Nanobody edits against an ABM domain protein

The target is an ABM domain-containing protein from an Oscillospiraceae bacterium. All structures and effects on binding here are computed rather than measured, so they may be mistaken.

Target sequence: MYNIYVVFKCFEGKREAFIERVKKEGIVDAVRSEDGCYMYDYYFSEKDPNELLLIEKWETKRHQEIHIAQPHMAKLREFKNDYIESTALGEFEIK

Starting nanobody: QVQLVESGGGLVQAGGSLRLSCAASGSTFSSYDMGWYRQAPGKQRDFLAVITTESLAAYADSVKGRFTISRDNAKNTAYLQMNSLKVEDTAVYYCAAEKYGYGEYPYWGQGTQVTVSS

Computed backbone of the complex, before any changes:
């Protein structure tokens, strides 16, 4: 299992609009339909109204590489910076 | 740390071609996805193309079929082949080293100017 967390820091007041846009563009459904996608879920921060977390679980690292090259991910890159000020990422394991 | 230097920009007539290069030094080039972006005066920096560590590529709709991204890990270099250039392609072109496909870009080049004349 190849697992990634992504922390998005949104511009003030943009968090909900970002998620609405991602869903409206069909990106969530497209990612969840990709081969080897076990999890692709967004979570709002309880403490910070401008922060959200994305958890991804992929069968292999190769599946995640194919994911980043998908057209729906290119679409995300085209609008992400209208909403997202910064991003932090990492890999993780559940032992 | 990775340091990136773009080259290959210049003046070209509409319909022409240019090949941009992005030479990397410092950290391991092969561990990064490589991206190309451009910025016209008074506009935001636009995504153009990304190539993964395993050479899978994706493109913005505006450049599909005209631009090709590639990489040579032995030379620590990424490339952008630009064909059928149009006046609206005039911009400063930047390469970026990224991870995980979310446009997280800790490292950018200085940019190279591309000017397309009619």
């Amino acid at each position: 299992m190849y697992n990634i967390y992504v922390v998005f820091k949104c511009f003030e007041g943009k968090r909900e609009a970002f998620i609405e846009r991602v869903k409206k563009e069909g990106i969530v459904d497209a990612v969840r339909s990709e081969d080897g996608c076990y999890m692709y879920d967004y979570y709002f921060s309880e403490k910070d109204p401008n922060e959200l977390l994305l958890i991804e679980k992929w069968e292999t690292k190769r599946h995640q590489e194919i994911h980043i090259a998908q057209p729906h991910m290119a679409k995300l890159r085209e609008f992400k910076n209208d909403y997202i000020e910064s991003t932090a990422l990492g890999e993780f394991e559940i032992k | 740390q990775v340091q990136l230097v773009e080259s290959g920009g210049g003046l070209v007539q509409a319909g022409g071609s240019l090949r941009l290069s992005c030479a990397a030094s410092g950290s391991t080039f092969s561990s990064y996805d490589m991206g190309w972006y451009r910025q016209a005066p008074g506009k935001q920096r636009d995504f153009l193309a990304v190539i993964t560590t395993e050479s899978l590529a994706a493109y913005a709709d505006s450049v599909k079929g005209r631009f090709t991204i590639s990489r040579d890990n032995a030379k620590n270099t990424a490339y952008l082949q630009m064909n059928s250039l149009k006046v609206e392609d005039t911009a400063v072109y930047y390469c970026a080293a990224e991870k995980y496909g979310y446009g997280e870009y800790p490292y950018w080049g200085q940019g190279t100017q591309v000017t397309v004349s009619s």

Numbering is sequential along each chain. The nanobody's CDR2 lies against the target's helical Glu65, Ile66, Ile68 and Ala69, while its framework Phe47 rests on Ala74 and Arg77. From CDR3, Glu98 and Gly101 bond with the target's Arg77, and Tyr100, Tyr102 and Glu104 reach the strands around its Leu89. Each mutant is made from, and compared with, the incumbent, meaning the best design so far.

1. S31R/D33N/A58G. In the binder's CDR1, Ser31 has no steady contact and Asp33 sits near the target's like-charged Glu65; in CDR2, Ala58 packs against the target's Ala69. The mutant is a better predicted binder and becomes the incumbent. Arg31 finds no partner, while Asn33 and Gly58 only graze Ile68 and Ala69, respectively. Less repulsion with Glu65 is a plausible reason, though no edit is tested alone.

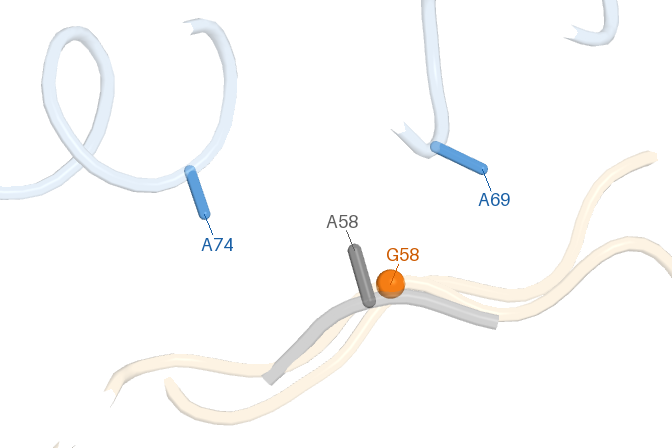
A58G near the target's Ala69 and Ala74, with the old side chain in gray, the new in orange and target residues in blue. The close-ups each come from a single predicted structure, whose polar contacts are dashed; the text follows the consensus of the predictions, so the two can differ.

2. S30G. Ser30 in CDR1 makes no lasting contact with the target. The mutant ranks about level, so the incumbent stays. Gly30 is equally uninvolved, which suggests this position contributes little.

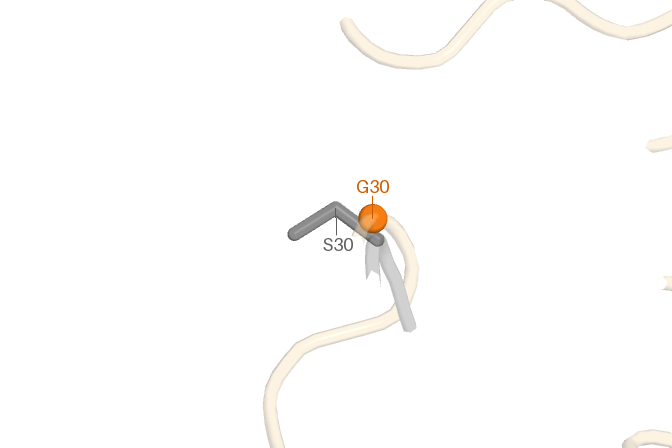
S30G, with no target residue near enough to draw.

3. G101R. Gly101 in CDR3 hydrogen-bonds through its backbone to the target's Arg77. This mutant is expected to be a far weaker binder and is dropped. It has no reliable pose, so its contacts are unknown. A long side chain may not fit here, or the loop may need glycine's backbone freedom.

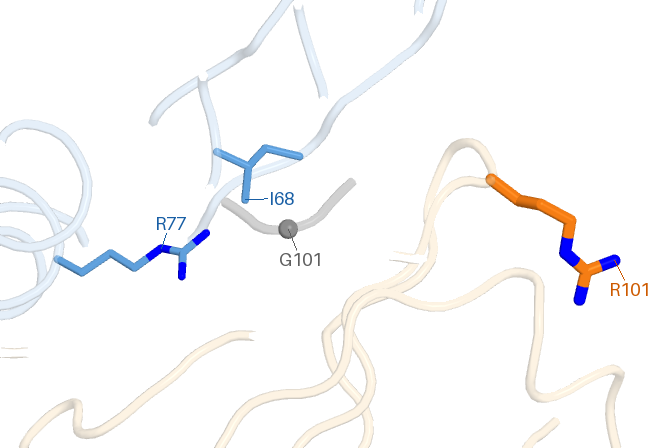
G101R laid onto the earlier design's pose, beside the target's Ile68 and Arg77.

4. Y102E. Tyr102 in CDR3 packs against the target's Glu56 and Leu89, hydrogen-bonds to Glu56 and Gln64, and has a backbone bond to Lys80. Predicted binding is essentially unchanged, and tyrosine stays. Glu102 keeps the Lys80 bond and packs on Val6 and Leu89, but puts a like charge near Glu56. The retained contacts may be what matters, although they don't fully explain this tolerance.

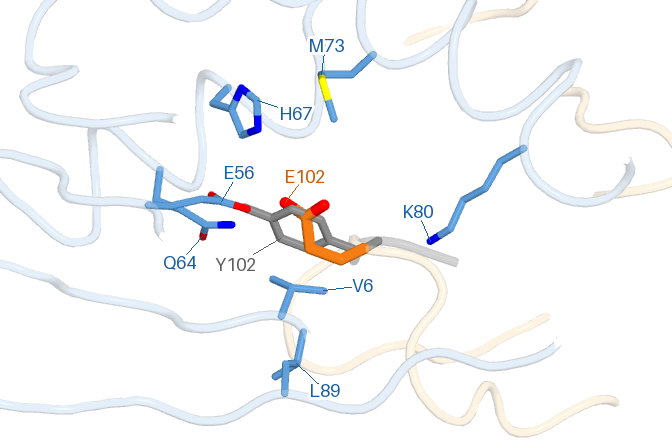
Y102E among target residues including Val6, Glu56, Gln64, Lys80 and Leu89.

5. A57T/G101S/Y105F. Ala57 in CDR2 brushes the target's Ala69; in CDR3, Gly101 bonds to Arg77 and Tyr105 packs against Thr87. The combination is computed to be strongly unfavorable and is discarded. Thr57 still brushes Ala69, Ser101 keeps the backbone bond and adds packing on Ile68, and Phe105 has no steady contact. The binder's Glu104 also loses Leu89. Replacing glycine may disturb the loop, but the blame cannot be assigned among three edits.

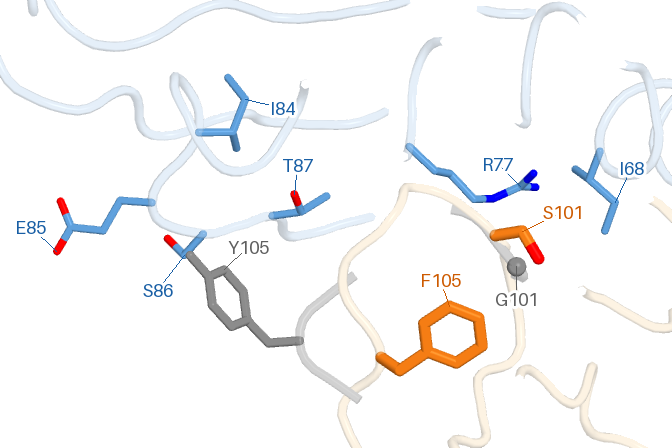
G101S/Y105F with nearby target residues including Ile68, Arg77 and Thr87.

6. T52H/G101H/Y102S. Thr52 in CDR2 hydrogen-bonds to the target's Glu65 and packs on it and Ile68. Gly101 holds Arg77, and Tyr102 contacts Glu56, Gln64, Lys80 and Leu89. The mutant ranks far lower and is set aside. The model cannot place it with confidence. Losing Gly101 may again contribute, but two other contact residues change with it.

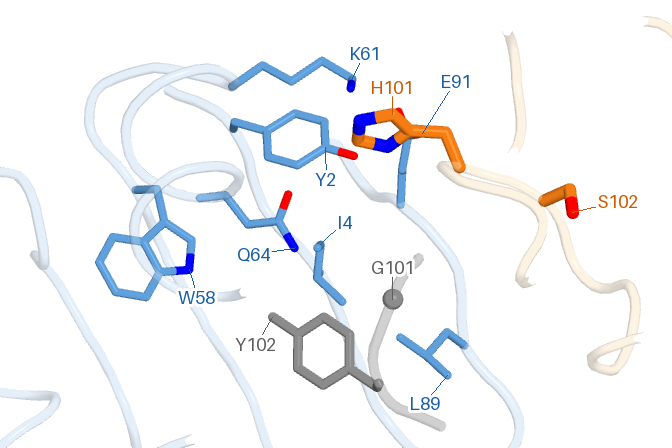
G101H/Y102S overlaid on the earlier design's pose, near target residues including Ile4, Gln64 and Leu89.

7. E104H. Glu104 in CDR3 lies against the target's Thr87 and Leu89. The result is a poorer predicted binder, so glutamate stays. His104 keeps both contacts and adds a hydrogen bond to the Thr87 backbone, while the binder's Tyr102 loses its bond to Gln64. These contacts don't clearly explain the drop; losing a negative charge near the target's Lys80 is one possibility.

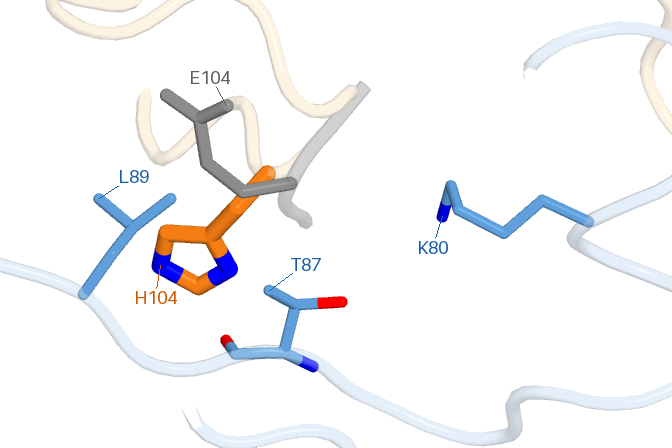
E104H beside the target's Lys80, Thr87 and Leu89.

8. E54S. Glu54 in CDR2 makes only glancing contact with the target's Arg62 and Glu65. The edit is computed to be favorable and is carried forward. Ser54 hydrogen-bonds to both residues and adds a backbone bond to Glu65. Probably a small, uncharged residue relieves repulsion and lets the backbone approach that glutamate.

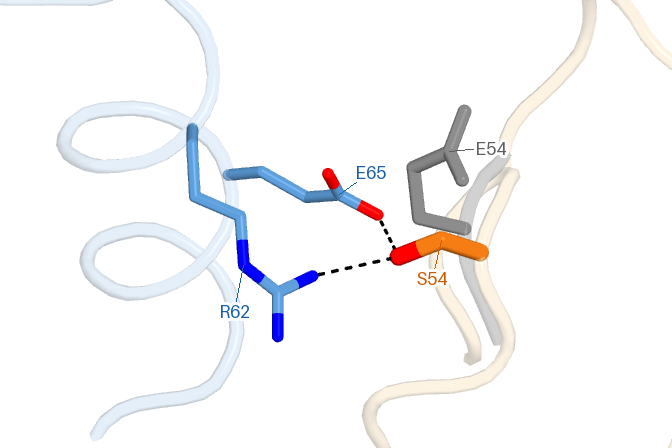
E54S next to the target's Arg62 and Glu65.

9. G101K. The starting point is again Gly101, with its backbone bond to the target's Arg77. With lysine, the design is a much poorer predicted binder and is not kept. Lys101 merely grazes Leu89, and the backbone bond is gone. The binder's Tyr37 also loses Arg77, and Tyr100 loses Glu91, suggesting that the side chain unseats more than its own position.

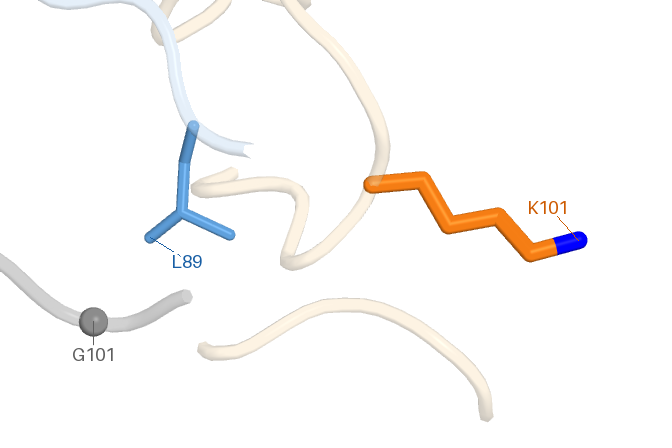
G101K near the target's Leu89, with the old binder laid onto the new pose.

10. L56F/Y100H. Leu56 in CDR2 packs against the target's Arg62, Glu65 and Ile66. Tyr100 in CDR3 packs on Leu89 and Glu91 and has a backbone bond to Gln64. The mutant is expected to be a weaker binder, and the incumbent stands. Phe56 keeps the same partners, but His100 retains only Leu89. In CDR2, Thr52 loses its hydrogen bond to Glu65 and Ser54 its bond to Arg62. Extra bulk at 56 or poorer coverage of the strands at 100 could be responsible.

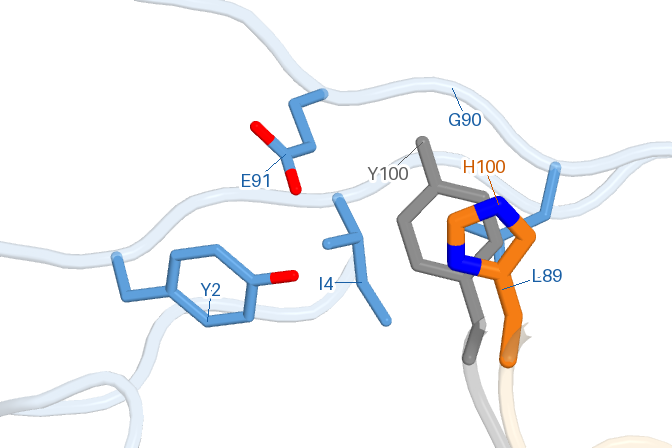
Y100H with target residues including Ile4, Leu89 and Glu91.

11. T53K/Y59V. Both CDR2 residues are marginal, with Thr53 skimming the target's Glu65 and Tyr59 its Ala74. This pair ranks higher and joins the incumbent. The new side chains are just as marginal, but the framework gains hydrogen bonds, from Arg45 to the target's Asn81 and from Ser62 to its Glu78. A shift in seating may help, as may a positive charge near Glu65, though no salt bridge appears and neither edit is isolated.

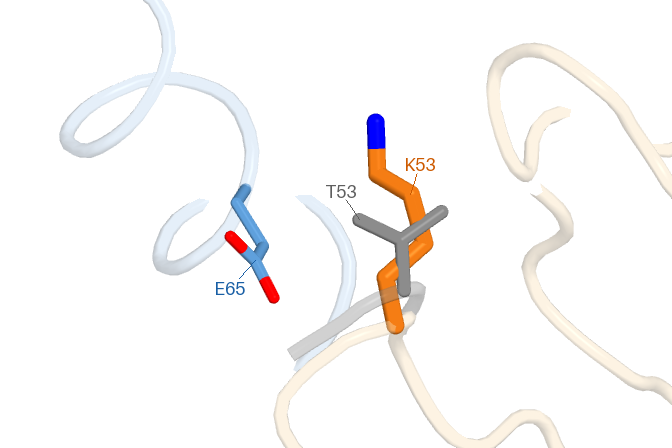
T53K near the target's Glu65.

12. Y105D. Tyr105 in CDR3 now packs against the target's Ala88. The mutant is expected to be a stronger binder and takes over as the incumbent. Asp105 only brushes Thr87, so direct contacts don't account for the gain. A small, charged residue may suit this edge of the interface better than a ring.

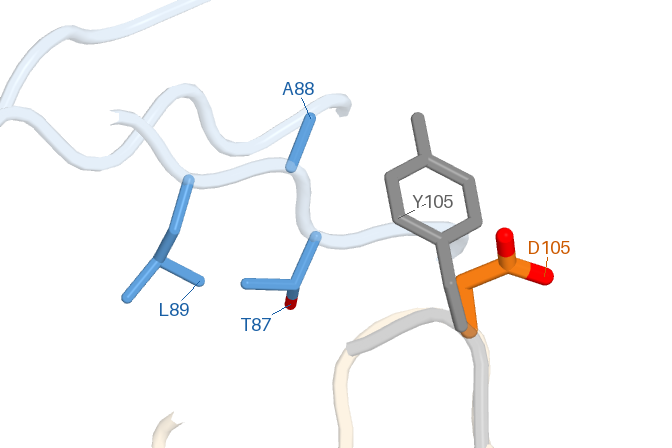
Y105D alongside the target's Thr87, Ala88 and Leu89.

13. E98Y/Y100F. In CDR3, Glu98 forms a salt bridge with the target's Arg77, and Tyr100 packs on Leu89 and Glu91. The mutant ranks far below the incumbent and is dropped. Tyr98 has no steady contact, Phe100 keeps only Leu89, and framework contacts with Arg77, Glu78 and Asn81 are lost. New bonds from Asp105 to Thr87 do not compensate. The missing salt bridge is the likeliest cause, since tyrosine cannot pair with arginine's charge.

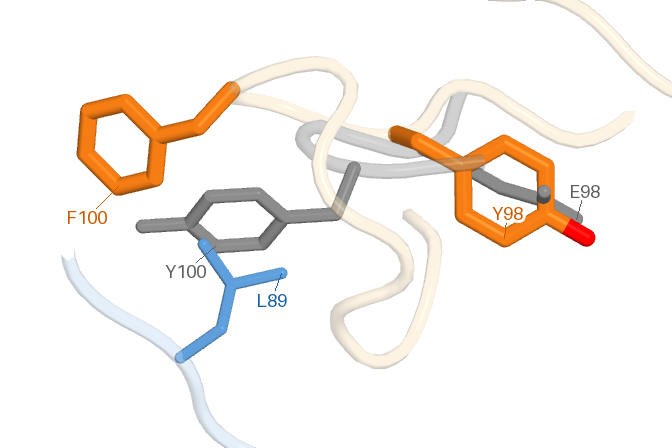
E98Y/Y100F near the target's Leu89, with the old binder laid onto the new pose.

14. Y100F. This edit removes only the hydroxyl from Tyr100, which rests on the target's Leu89 and Glu91. It is computed to be roughly neutral, and the incumbent is retained. Phe100 keeps both contacts, so the ring seems sufficient. That points to E98Y as the main cause of the previous drop.

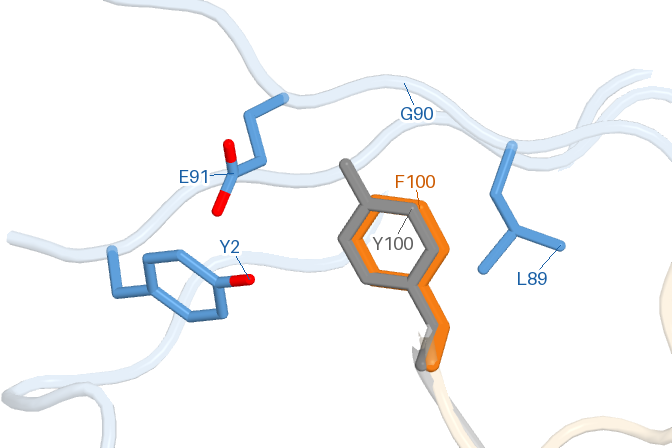
Y100F against the target's Tyr2, Leu89, Gly90 and Glu91.

15. G101R. This edit returns on the updated incumbent, where Gly101 still bonds to the target's Arg77. It is computed to be highly unfavorable, and glycine stays. Arg101 just brushes Gln64 and Ile68 without making the backbone bond. In the framework, Tyr37 loses Arg77, while Gln44 and Arg45 lose contacts with Asn81. Every mutant replacing Gly101 ranks far lower, consistent with a need for glycine's size or flexibility.

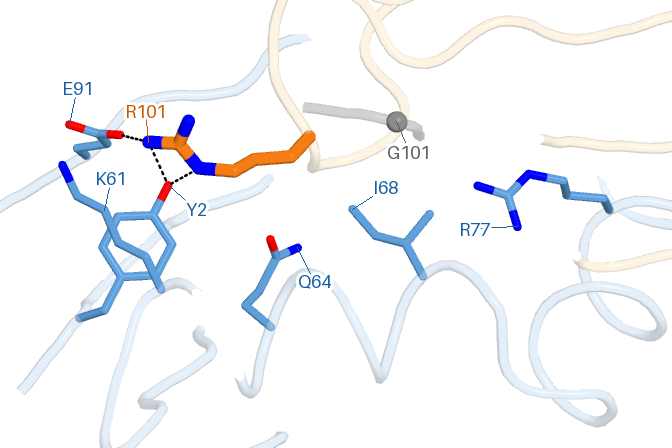
G101R among target residues including Gln64, Ile68 and Arg77.

16. S54G. Ser54 in CDR2 hydrogen-bonds to the target's Arg62 and Glu65, and its backbone also bonds to Glu65. The mutant is an equally good predicted binder, or nearly so, and serine stays. Gly54 keeps only the backbone bond, while the binder's Leu56 gains packing on Glu65. The earlier benefit therefore probably comes more from removing glutamate than from serine's hydroxyl.

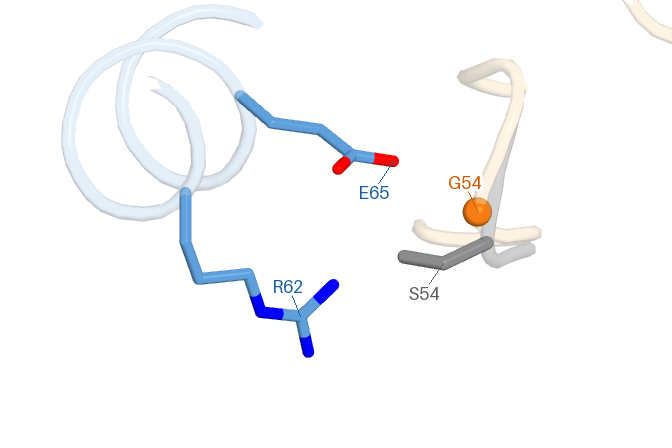
S54G beside the target's Arg62 and Glu65.

The best design is the incumbent from mutant 12, carrying S31R/D33N/T53K/E54S/A58G/Y59V/Y105D. It is a far better predicted binder than the start, and its interface is modelled with confidence.

Final nanobody: QVQLVESGGGLVQAGGSLRLSCAASGSTFSRYNMGWYRQAPGKQRDFLAVITKSSLAGVADSVKGRFTISRDNAKNTAYLQMNSLKVEDTAVYYCAAEKYGYGEDPYWGQGTQVTVSS

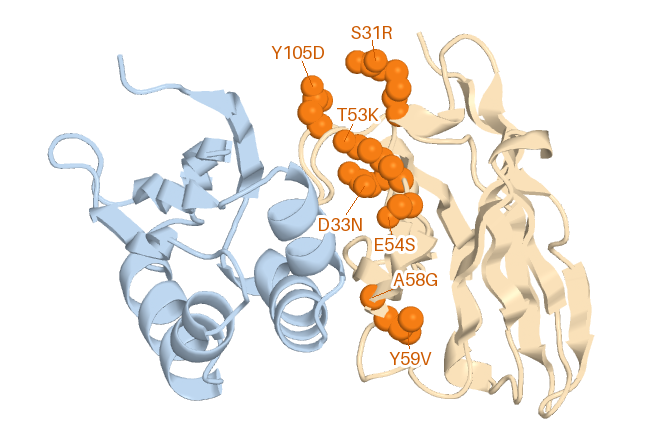
The final complex, with the target pale blue, the binder pale orange and the side chains that differ from the start as orange spheres.

The predictions favor a binder anchored on the target's Arg77, using an acidic Glu98, the backbone of Gly101, and framework Tyr37 and Phe47. Near the target's Glu65 they favor a small, uncharged residue at 54, with Thr52 hydrogen-bonding and Leu56 packing on Ile66. Framework contacts with the target's Glu78 and Asn81 extend this surface.

Over the target's Leu89 and Glu91, tyrosine or phenylalanine serves at binder position 100. Position 102 accepts tyrosine or glutamate, both keeping the backbone bond to Lys80. Glutamate is preferred to histidine at 104, and aspartate to tyrosine at 105. Above all, the predictions argue against replacing Gly101, giving up the salt bridge to Arg77, or putting acidic side chains next to the target's Glu65.